# Side-chain requirements for a minibinder against a Bacillota recombinase family protein

The site on this Bacillota recombinase family protein poses a mixed chemical problem. A strand edge offers backbone hydrogen bonds, while the helices beside it place nonpolar side chains among charged ones. A binder has to pair with the strand and cover the nonpolar surface without burying charges that lack a partner.

Target sequence: MKLYAYVRVSTRQQSLKRQIENIMSADGGAYAGATFFSDRFTGSTLDRPEWNRLYKRLQPGDTVVFDSVSRLSRDAEDGAALYEELYQRGIDLVFLNEPHCNTECYRQAAAASIPATGNEIADIYIEATNRVLMLLARRQIAIAFEQAEKERHDIQTRVRDGMRAAKLEAAQHGIEKTYGLAPGTKLTTRKSVAAKAVIVKHSKDFNGTLDDPEVIKLCGISRNTYYRYKRQLKAGQ

Starting minibinder, 82 residues: DDDEFFKILVEVVIKKFKKQKKLKKQKFQITSSSRRYTITLVRGNGGKLKAKFKKKDDDSDDSEEFEFELDEDDEDFKFKLN

Co-folded model of the target and the binder:
């Protein structure tokens, strides 16, 4: 019923860009409406908080899209175990680079193997067939992880010089945080308007008598947000 | 870091939306590092794109919301955060 996407990167923002682009474009844009969850591993291979949040909300009938099987887990053994668990729970997995590993492939194969007998007997055959299919899926997952590791090694050798160029291109694409608004751009924050009115009315630095901590409490905003707004007001913005 | 992450999200979503000229609206959501980012793009009159960005931290009730317009033909678009 719900559609999710999971992306996982070590530290390279170009890998993030590529994974998002692949998922948003795949199958004629079928996954563009997915809710994305993203993790970075910055020194601990055990810490996947966004995956844990997604995992807790998954329910039967939900779908999760990945760029590759290698994003599912840190290694093939854990990946295969997780794959089988989610498959048995009725959750669908889509792997853009390894579509033969998609859970739907195995569900279709299990359904096609049902003998012409009663419903209880069909359930037993489906369960046994699913178990056999999961053993085959474990093998395919292991192959996919091995291929991803080999590709990562080859890419690391060739990509070290290219990362600087891609980072410069992304910065030149017209997105800069520290400069003023581009022509034709209107910037509006709902919370900014309300908070700035309170600051002007009550702050001792403007028309009021309250010091900074008192105004922050009155506004209900973070300390960092308050000082940013205060600087903007002093600049006559 | 967060600034570079946000710039990549904006770049990807706007670029895809510009290529899909028949699409009137697109909403993109991603969660990273306990922060929820929402980008909503709407195609307006006269070749204008309206963009709304929302950033919410899970560990606070603070949220930041930005809204801007740009020309669909603007290849040199620059985006700045307060």
């Amino acid at each position: 019923m719900k559609l999710y996407a999971y992306v996982r990167v070590s530290t390279r923002q170009q890998s993030l860009k590529r994974q998002i682009e692949n998922i948003m474009s795949a199958d004629g844009g079928a996954y563009a409406g997915a809710t994305f969850f993203s993790d970075r591993f910055t020194g601990s291979t055990l810490d996947r908080p966004e995956w844990n949040r997604l995992y807790k909300r998954l329910q039967p009938g939900d779908t999760v899209v990945f760029d590759s099987v290698s994003r599912l887990s840190r290694d093939a053994e854990d990946g295969a175990a997780l794959y089988e668990e989610l498959y048995q729970r009725g959750i669908d997995l889509v792997f853009l680079n390894e579509p033969h590993c998609n859970t739907e492939c195995y569900r279709q194969a299990a359904a096609a193997s049902i003998p012409a007998t009663g419903n209880e007997i069909a359930d037993i055959y489906i369960e046994a067939t699913n178990r056999v299919l999961m053993l085959l899926a474990r093998r395919q997952i292991a192959i996919a992880f091995e291929q991803a590791e080999k590709e990562r090694h080859d890419i690391q050798t060739r990509v070290r010089d290219g990362m600087r160029a891609a980072k410069l291109e992304a910065a030149q694409h017209g997105i800069e945080k520290t400069y003023g608004l581009a022509p034709g751009t209107k910037l509006t924050t709902r919370k900014s308007v309300a908070a700035k009115a309170v600051i002007v009315k009550h702050s001792k630095d403007f028309n009021g008598t309250l010091d900074d901590p008192e105004v922050i409490k009155l506004c209900g905003i973070s300390r960092n947000t308050y000082y940013r707004y205060k600087r903007q007001l002093k600049a006559g913005q | 870091d967060d600034d570079e992450f946000f710039k990549i999200l904006v770049e990807v979503v706007i670029k895809k939306f510009k290529k899909q000229k028949k699409l009137k609206k697109q909403k993109f959501q991603i969660t990273s590092s306990s922060r929820r980012y929402t980008i909503t793009l709407v195609r307006g009159n006269g070749g204008k794109l309206k963009a709304k960005f929302k950033k919410k931290d899970d560990d606070s009730d603070d949220s930041e919301e930005f809204e801007f317009e740009l020309d669909e033909d603007d290849e040199d678009f620059k985006f700045k955060l307060n």

All structures and binding effects here are computed rather than measured, and may be mistaken.

In the starting model, the binder's first strand pairs with target F36 and S38, and its first helix lies against the target helix that runs from Q13 to S25. Each mutant is made from the best design so far, called the parent, and compared with it.

## The paired strand and outlying loops

The first mutant changes I to L at position 30, in the binder's first strand, where the isoleucine rests against target F36 and S38. Against the parent, this mutant loses on predicted affinity. No reliable bound arrangement emerges, so the leucine's contacts are unknown. Isoleucine's β-branched side chain favors an extended backbone, which may matter in this parent. I30 stays.

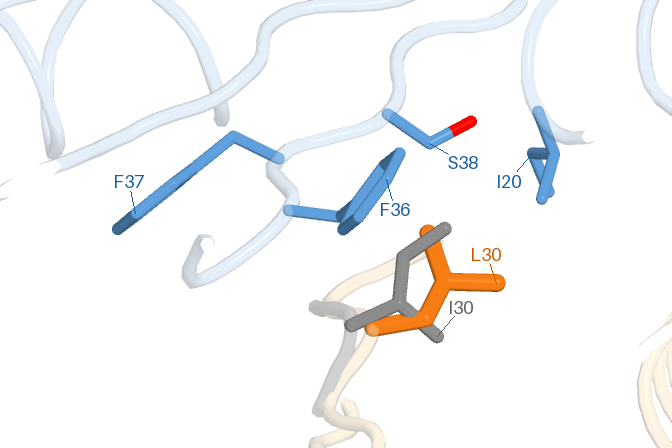
I to L at position 30, with the mutant laid onto the parent's pose near target I20, F36, F37 and S38 (old side chain gray, new one orange, target residues blue). Dashes in these pictures mark polar contacts in a single prediction; a bond that most other predictions lack is treated as absent in the text.

The next edit is K to Q at position 80, a binder loop residue with no persistent target contact. The predicted consequence is preserved binding. The glutamine finds no lasting partner either, suggesting that the charge here contributes little. The parent is retained.

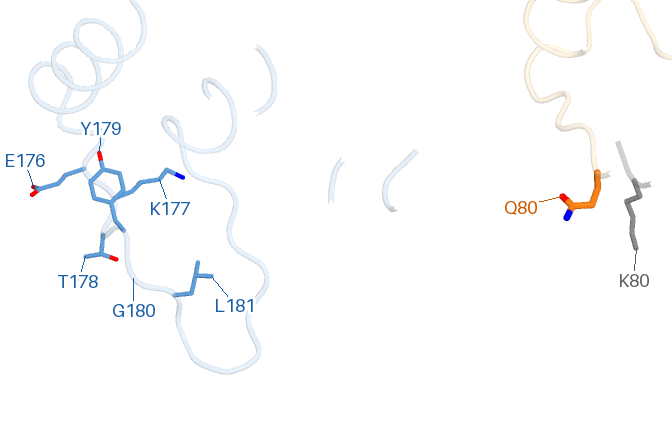
K to Q at position 80, shown with target residues E176 through L181.

Another loop residue with no regular partner on the target is changed, D to N at position 61. With this edit, the modelled interaction is undisturbed. The binder settles somewhat differently, but N61 also stays free of the target, probably explaining why the lost charge matters little. The edit is not adopted.

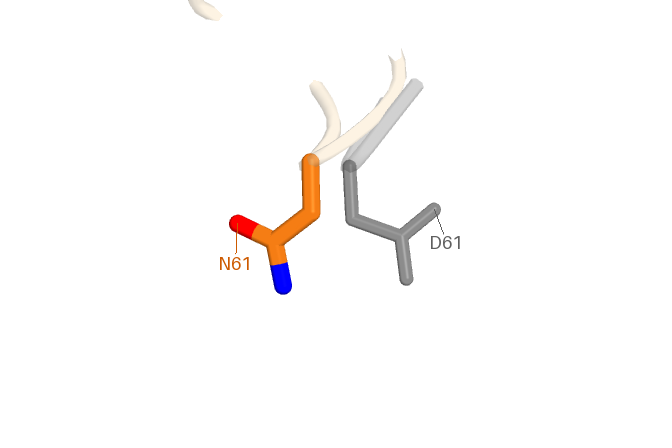
D to N at position 61, with the parent laid onto the new pose and no target residue near enough to draw.

Back in the first strand, the edit is T to Y at position 31. The threonine forms backbone hydrogen bonds with target F36 and S38 and touches F37. The computed interface after this edit is plausibly more stable. In an adjusted pose, the tyrosine keeps those interactions, reaches target T35, R53 and R57, and hydrogen-bonds to R57. The likely advantage is a broad ring that can lie against both aromatic and arginine side chains, tipped by a hydroxyl suited to polar surroundings. This mutant becomes the parent.

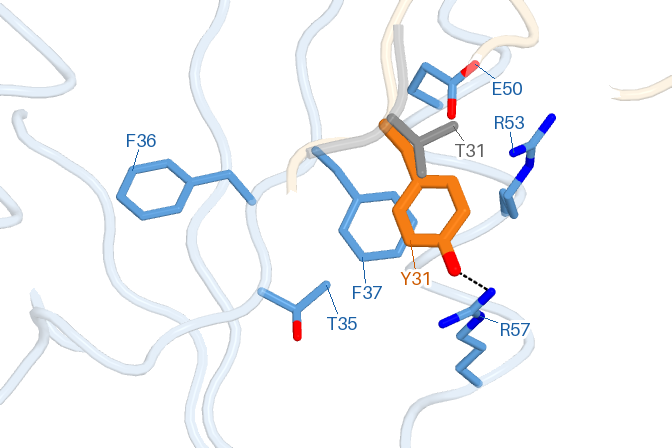
T to Y at position 31, with the parent laid onto the new pose, among target T35, F36, F37, E50, R53 and R57.

The adjacent edit is S to A at position 32, where the serine only grazes target S38 and E50. For this mutant, predicted affinity declines sharply. The binder can no longer be placed with confidence, and the serine's faint contacts do not explain so large an effect. One possibility is that the end of this strand needs a polar side chain. S32 is kept.

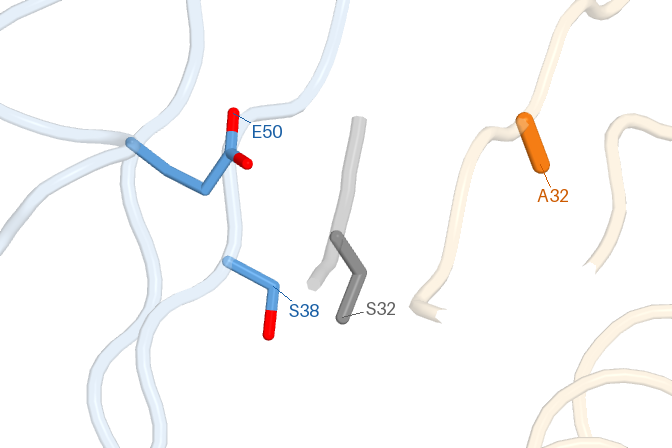
S to A at position 32, with the mutant laid onto the parent's pose beside target S38 and E50.

## The helix face and its surroundings

In the binder's first helix, the edit is I to M at position 8, where the isoleucine lies against target Q13 and K17. Against the parent, the mutant wins on predicted affinity. The binder repositions, and the methionine contacts target K17 and I20, while binder V12 loses its contact with I20. A longer, unbranched side chain probably reaches this nonpolar patch more easily, and methionine also suits a helix. M8 is carried forward with Y31.

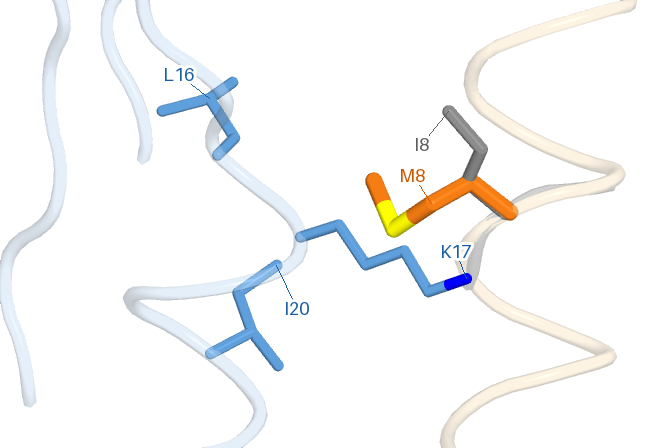
I to M at position 8, with the parent laid onto the new pose near target L16, K17 and I20.

On the neighboring strand, the edit is Q to E at position 29, a residue whose backbone hydrogen-bonds to that of target F36. The expected consequence is preserved binding. In a shifted pose, the glutamate maintains the pairing and touches target T35. An interaction made through the backbone is presumably insensitive to this change of charge. The parent keeps Q29.

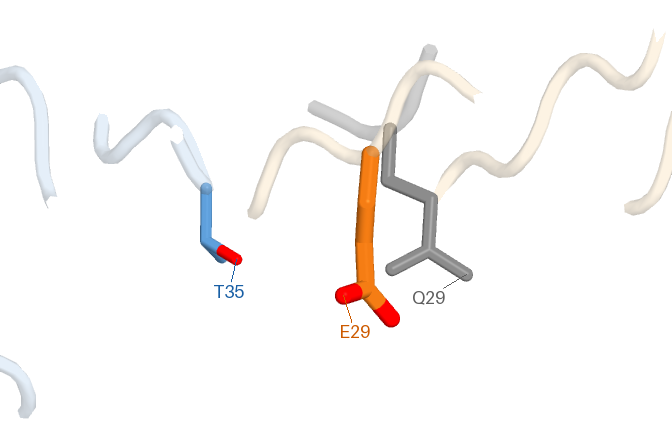
Q to E at position 29, beside target T35.

The following mutant changes K to H at position 80, where the lysine still has no lasting contact with the target. The edit leaves the predicted interaction undisturbed. The histidine makes no consistent contact, although the binder moves and its Q26 gains a hydrogen bond to the backbone of target A32. That bond brings no evident benefit here, and both substitutions at position 80 suggest a tolerant site. K80 remains.

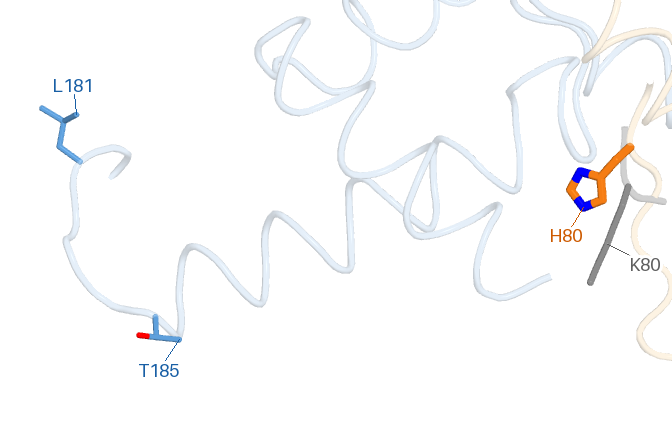
K to H at position 80, shown with target L181 and T185.

Within the first helix, the next edit is V to P at position 12, where the valine sits against target K17 and E21. The modelled interface after this edit is plausibly less stable. In the altered pose, the proline touches target K17, I20 and E21, binder M8 reaches target Q13, and binder E11 forms a salt bridge with target K17. These added contacts do not account for the loss. Proline lacks the amide hydrogen needed for helical hydrogen bonding, so strain in the helix is a likelier cause. V12 stays.

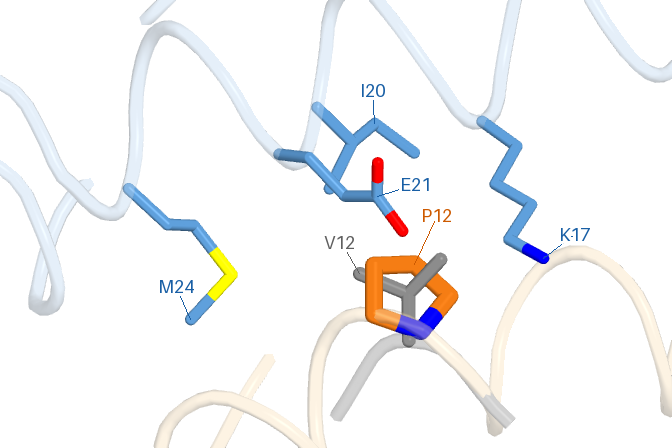
V to P at position 12, facing target K17, I20, E21 and M24.

One helical turn along, the edit is K to F at position 16. In the parent, the lysine leans on target M24 and hydrogen-bonds to its backbone. For this mutant, computed affinity improves. The phenylalanine settles against target M24, G29 and A32, and as the pose adjusts, binder Q26 gains a hydrogen bond to the backbone of target A32. The small glycine and alanine probably leave room for a ring beside the methionine, and covering this surface appears to outweigh the lysine's lost hydrogen bond. F16 joins M8 and Y31 in the parent.

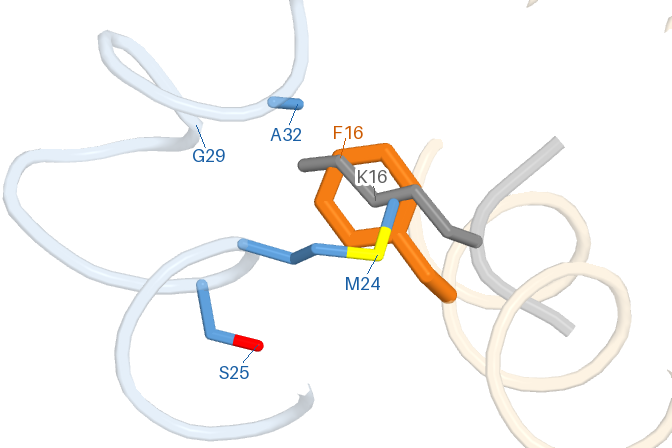
K to F at position 16, near target M24, S25, G29 and A32.

## The strand alongside target S38

The next mutant changes S to Q at position 32, where the serine makes only marginal contact with target S38 and E50. Against the parent, it ties on predicted affinity. With some movement of the binder, the glutamine hydrogen-bonds to target S38 and lies against S38 and R40. Together with the alanine result, this suggests that polarity matters more than size here, although the two mutants have different parents. The edit is not carried forward.

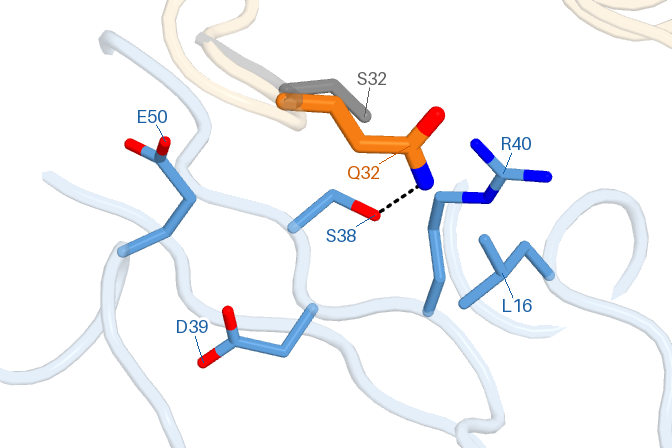
S to Q at position 32, among target L16, S38, D39, R40 and E50.

The edit I to L at position 30 now recurs, in a parent carrying M8, F16 and Y31. The isoleucine still contacts target F36 and S38. The predicted consequence this time is preserved binding. The leucine touches the same residues, while the pose changes and binder M8 loses contact with target I20. The improved interface may now hold the strand well enough to absorb an edit that the starting design could not. I30 is retained.

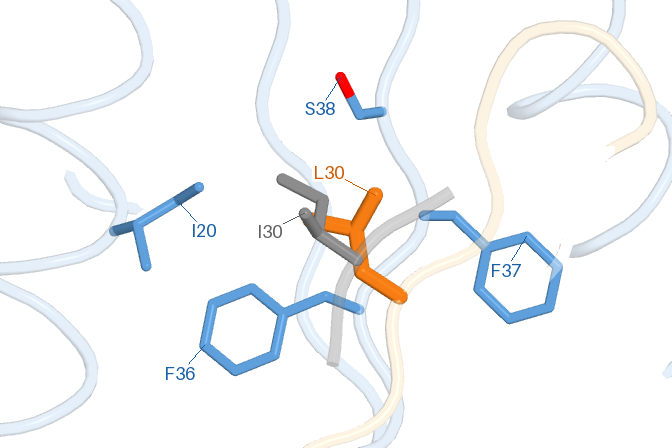
I to L at position 30, beside target I20, F36, F37 and S38.

## The rim of the interface

On the first helix, the edit is E to Q at position 11, where the glutamate just brushes target K17. The computed interaction is undisturbed by this edit. The binder shifts, but the glutamine's contact with target K17 is equally slight, suggesting that the opposite charges contribute little in the parent. E11 stays.

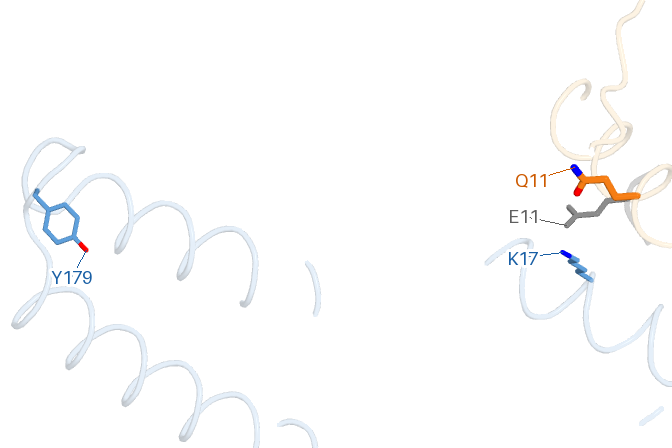
E to Q at position 11, shown with target K17 and Y179.

In the binder's third strand, the edit is F to K at position 53, where the phenylalanine has only glancing contact with target L187. The predicted interface after this edit is plausibly less stable. The lysine has no sustained target contact, and the binder rearranges: its K15 gains a salt bridge with target E21, but its M8 leaves target I20 and its D58 loses a salt bridge with target R53. The phenylalanine may support the binder's own fold, so that a charge here disturbs contacts elsewhere. F53 is kept.

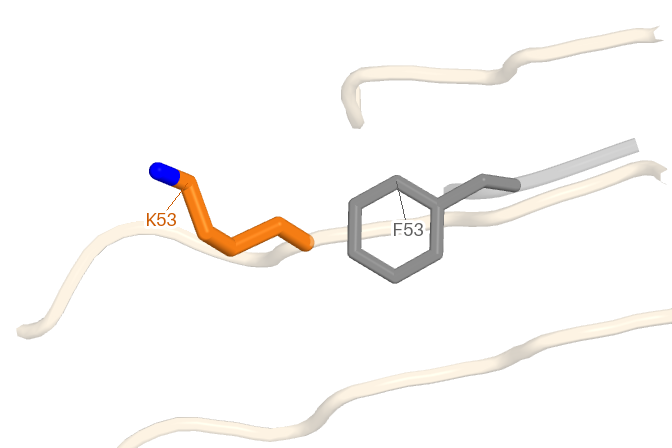
F to K at position 53, with the parent laid onto the new pose and no target residue within drawing range.

A charge reversal follows, K to E at position 78, in a binder loop position that does not consistently meet the target. For this mutant, predicted affinity holds steady. The glutamate likewise finds no stable partner, which probably explains the tolerance, although the pose moves and binder M8 loses contact with target I20. The parent is unchanged.

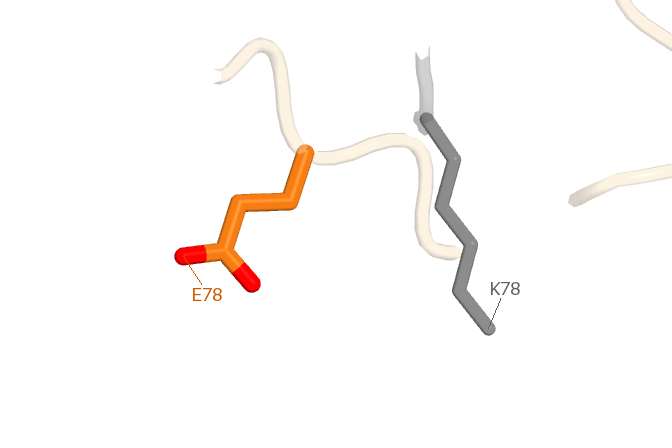
K to E at position 78, with the parent laid onto the new pose and no target residue close enough to show.

## The assembled interface

The best design carries I to M at position 8, K to F at position 16 and T to Y at position 31. It is predicted to bind far better than the starting design, and its interface is modelled with confidence.

Final sequence: DDDEFFKMLVEVVIKFFKKQKKLKKQKFQIYSSSRRYTITLVRGNGGKLKAKFKKKDDDSDDSEEFEFELDEDDEDFKFKLN

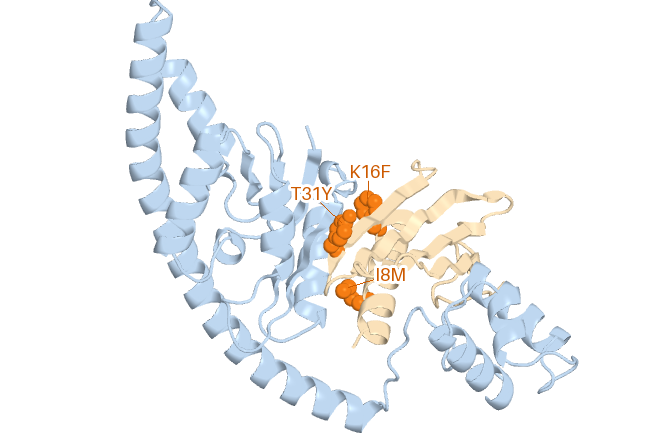
The final complex, with the target pale blue, the binder pale orange and the edited side chains M8, F16 and Y31 as orange spheres.

The predictions favor a binder that pairs with the target's strand edge and extends large side chains over the surfaces on either side. Binder positions 29 and 31 supply the backbone pairing with target F36 and S38, and tyrosine at 31 adds coverage of target T35, F37 and R53. Nonpolar binder residues F28 and I30 both contact target F36, with isoleucine the safer choice over leucine at 30. Nearby, binder S33 and S34 make backbone hydrogen bonds to target E50, and binder D58 pairs with target R53, though these positions are untested.

On the helix, the predictions favor a flexible nonpolar side chain at position 8 against target L16, K17 and I20, and an aromatic one at position 16 against target M24, G29 and A32. They disfavor proline at binder position 12, alanine in place of a polar residue at 32, and lysine in place of the phenylalanine at 53. The charge changes tried at binder positions 11, 29, 61, 78 and 80 offer no predicted gain.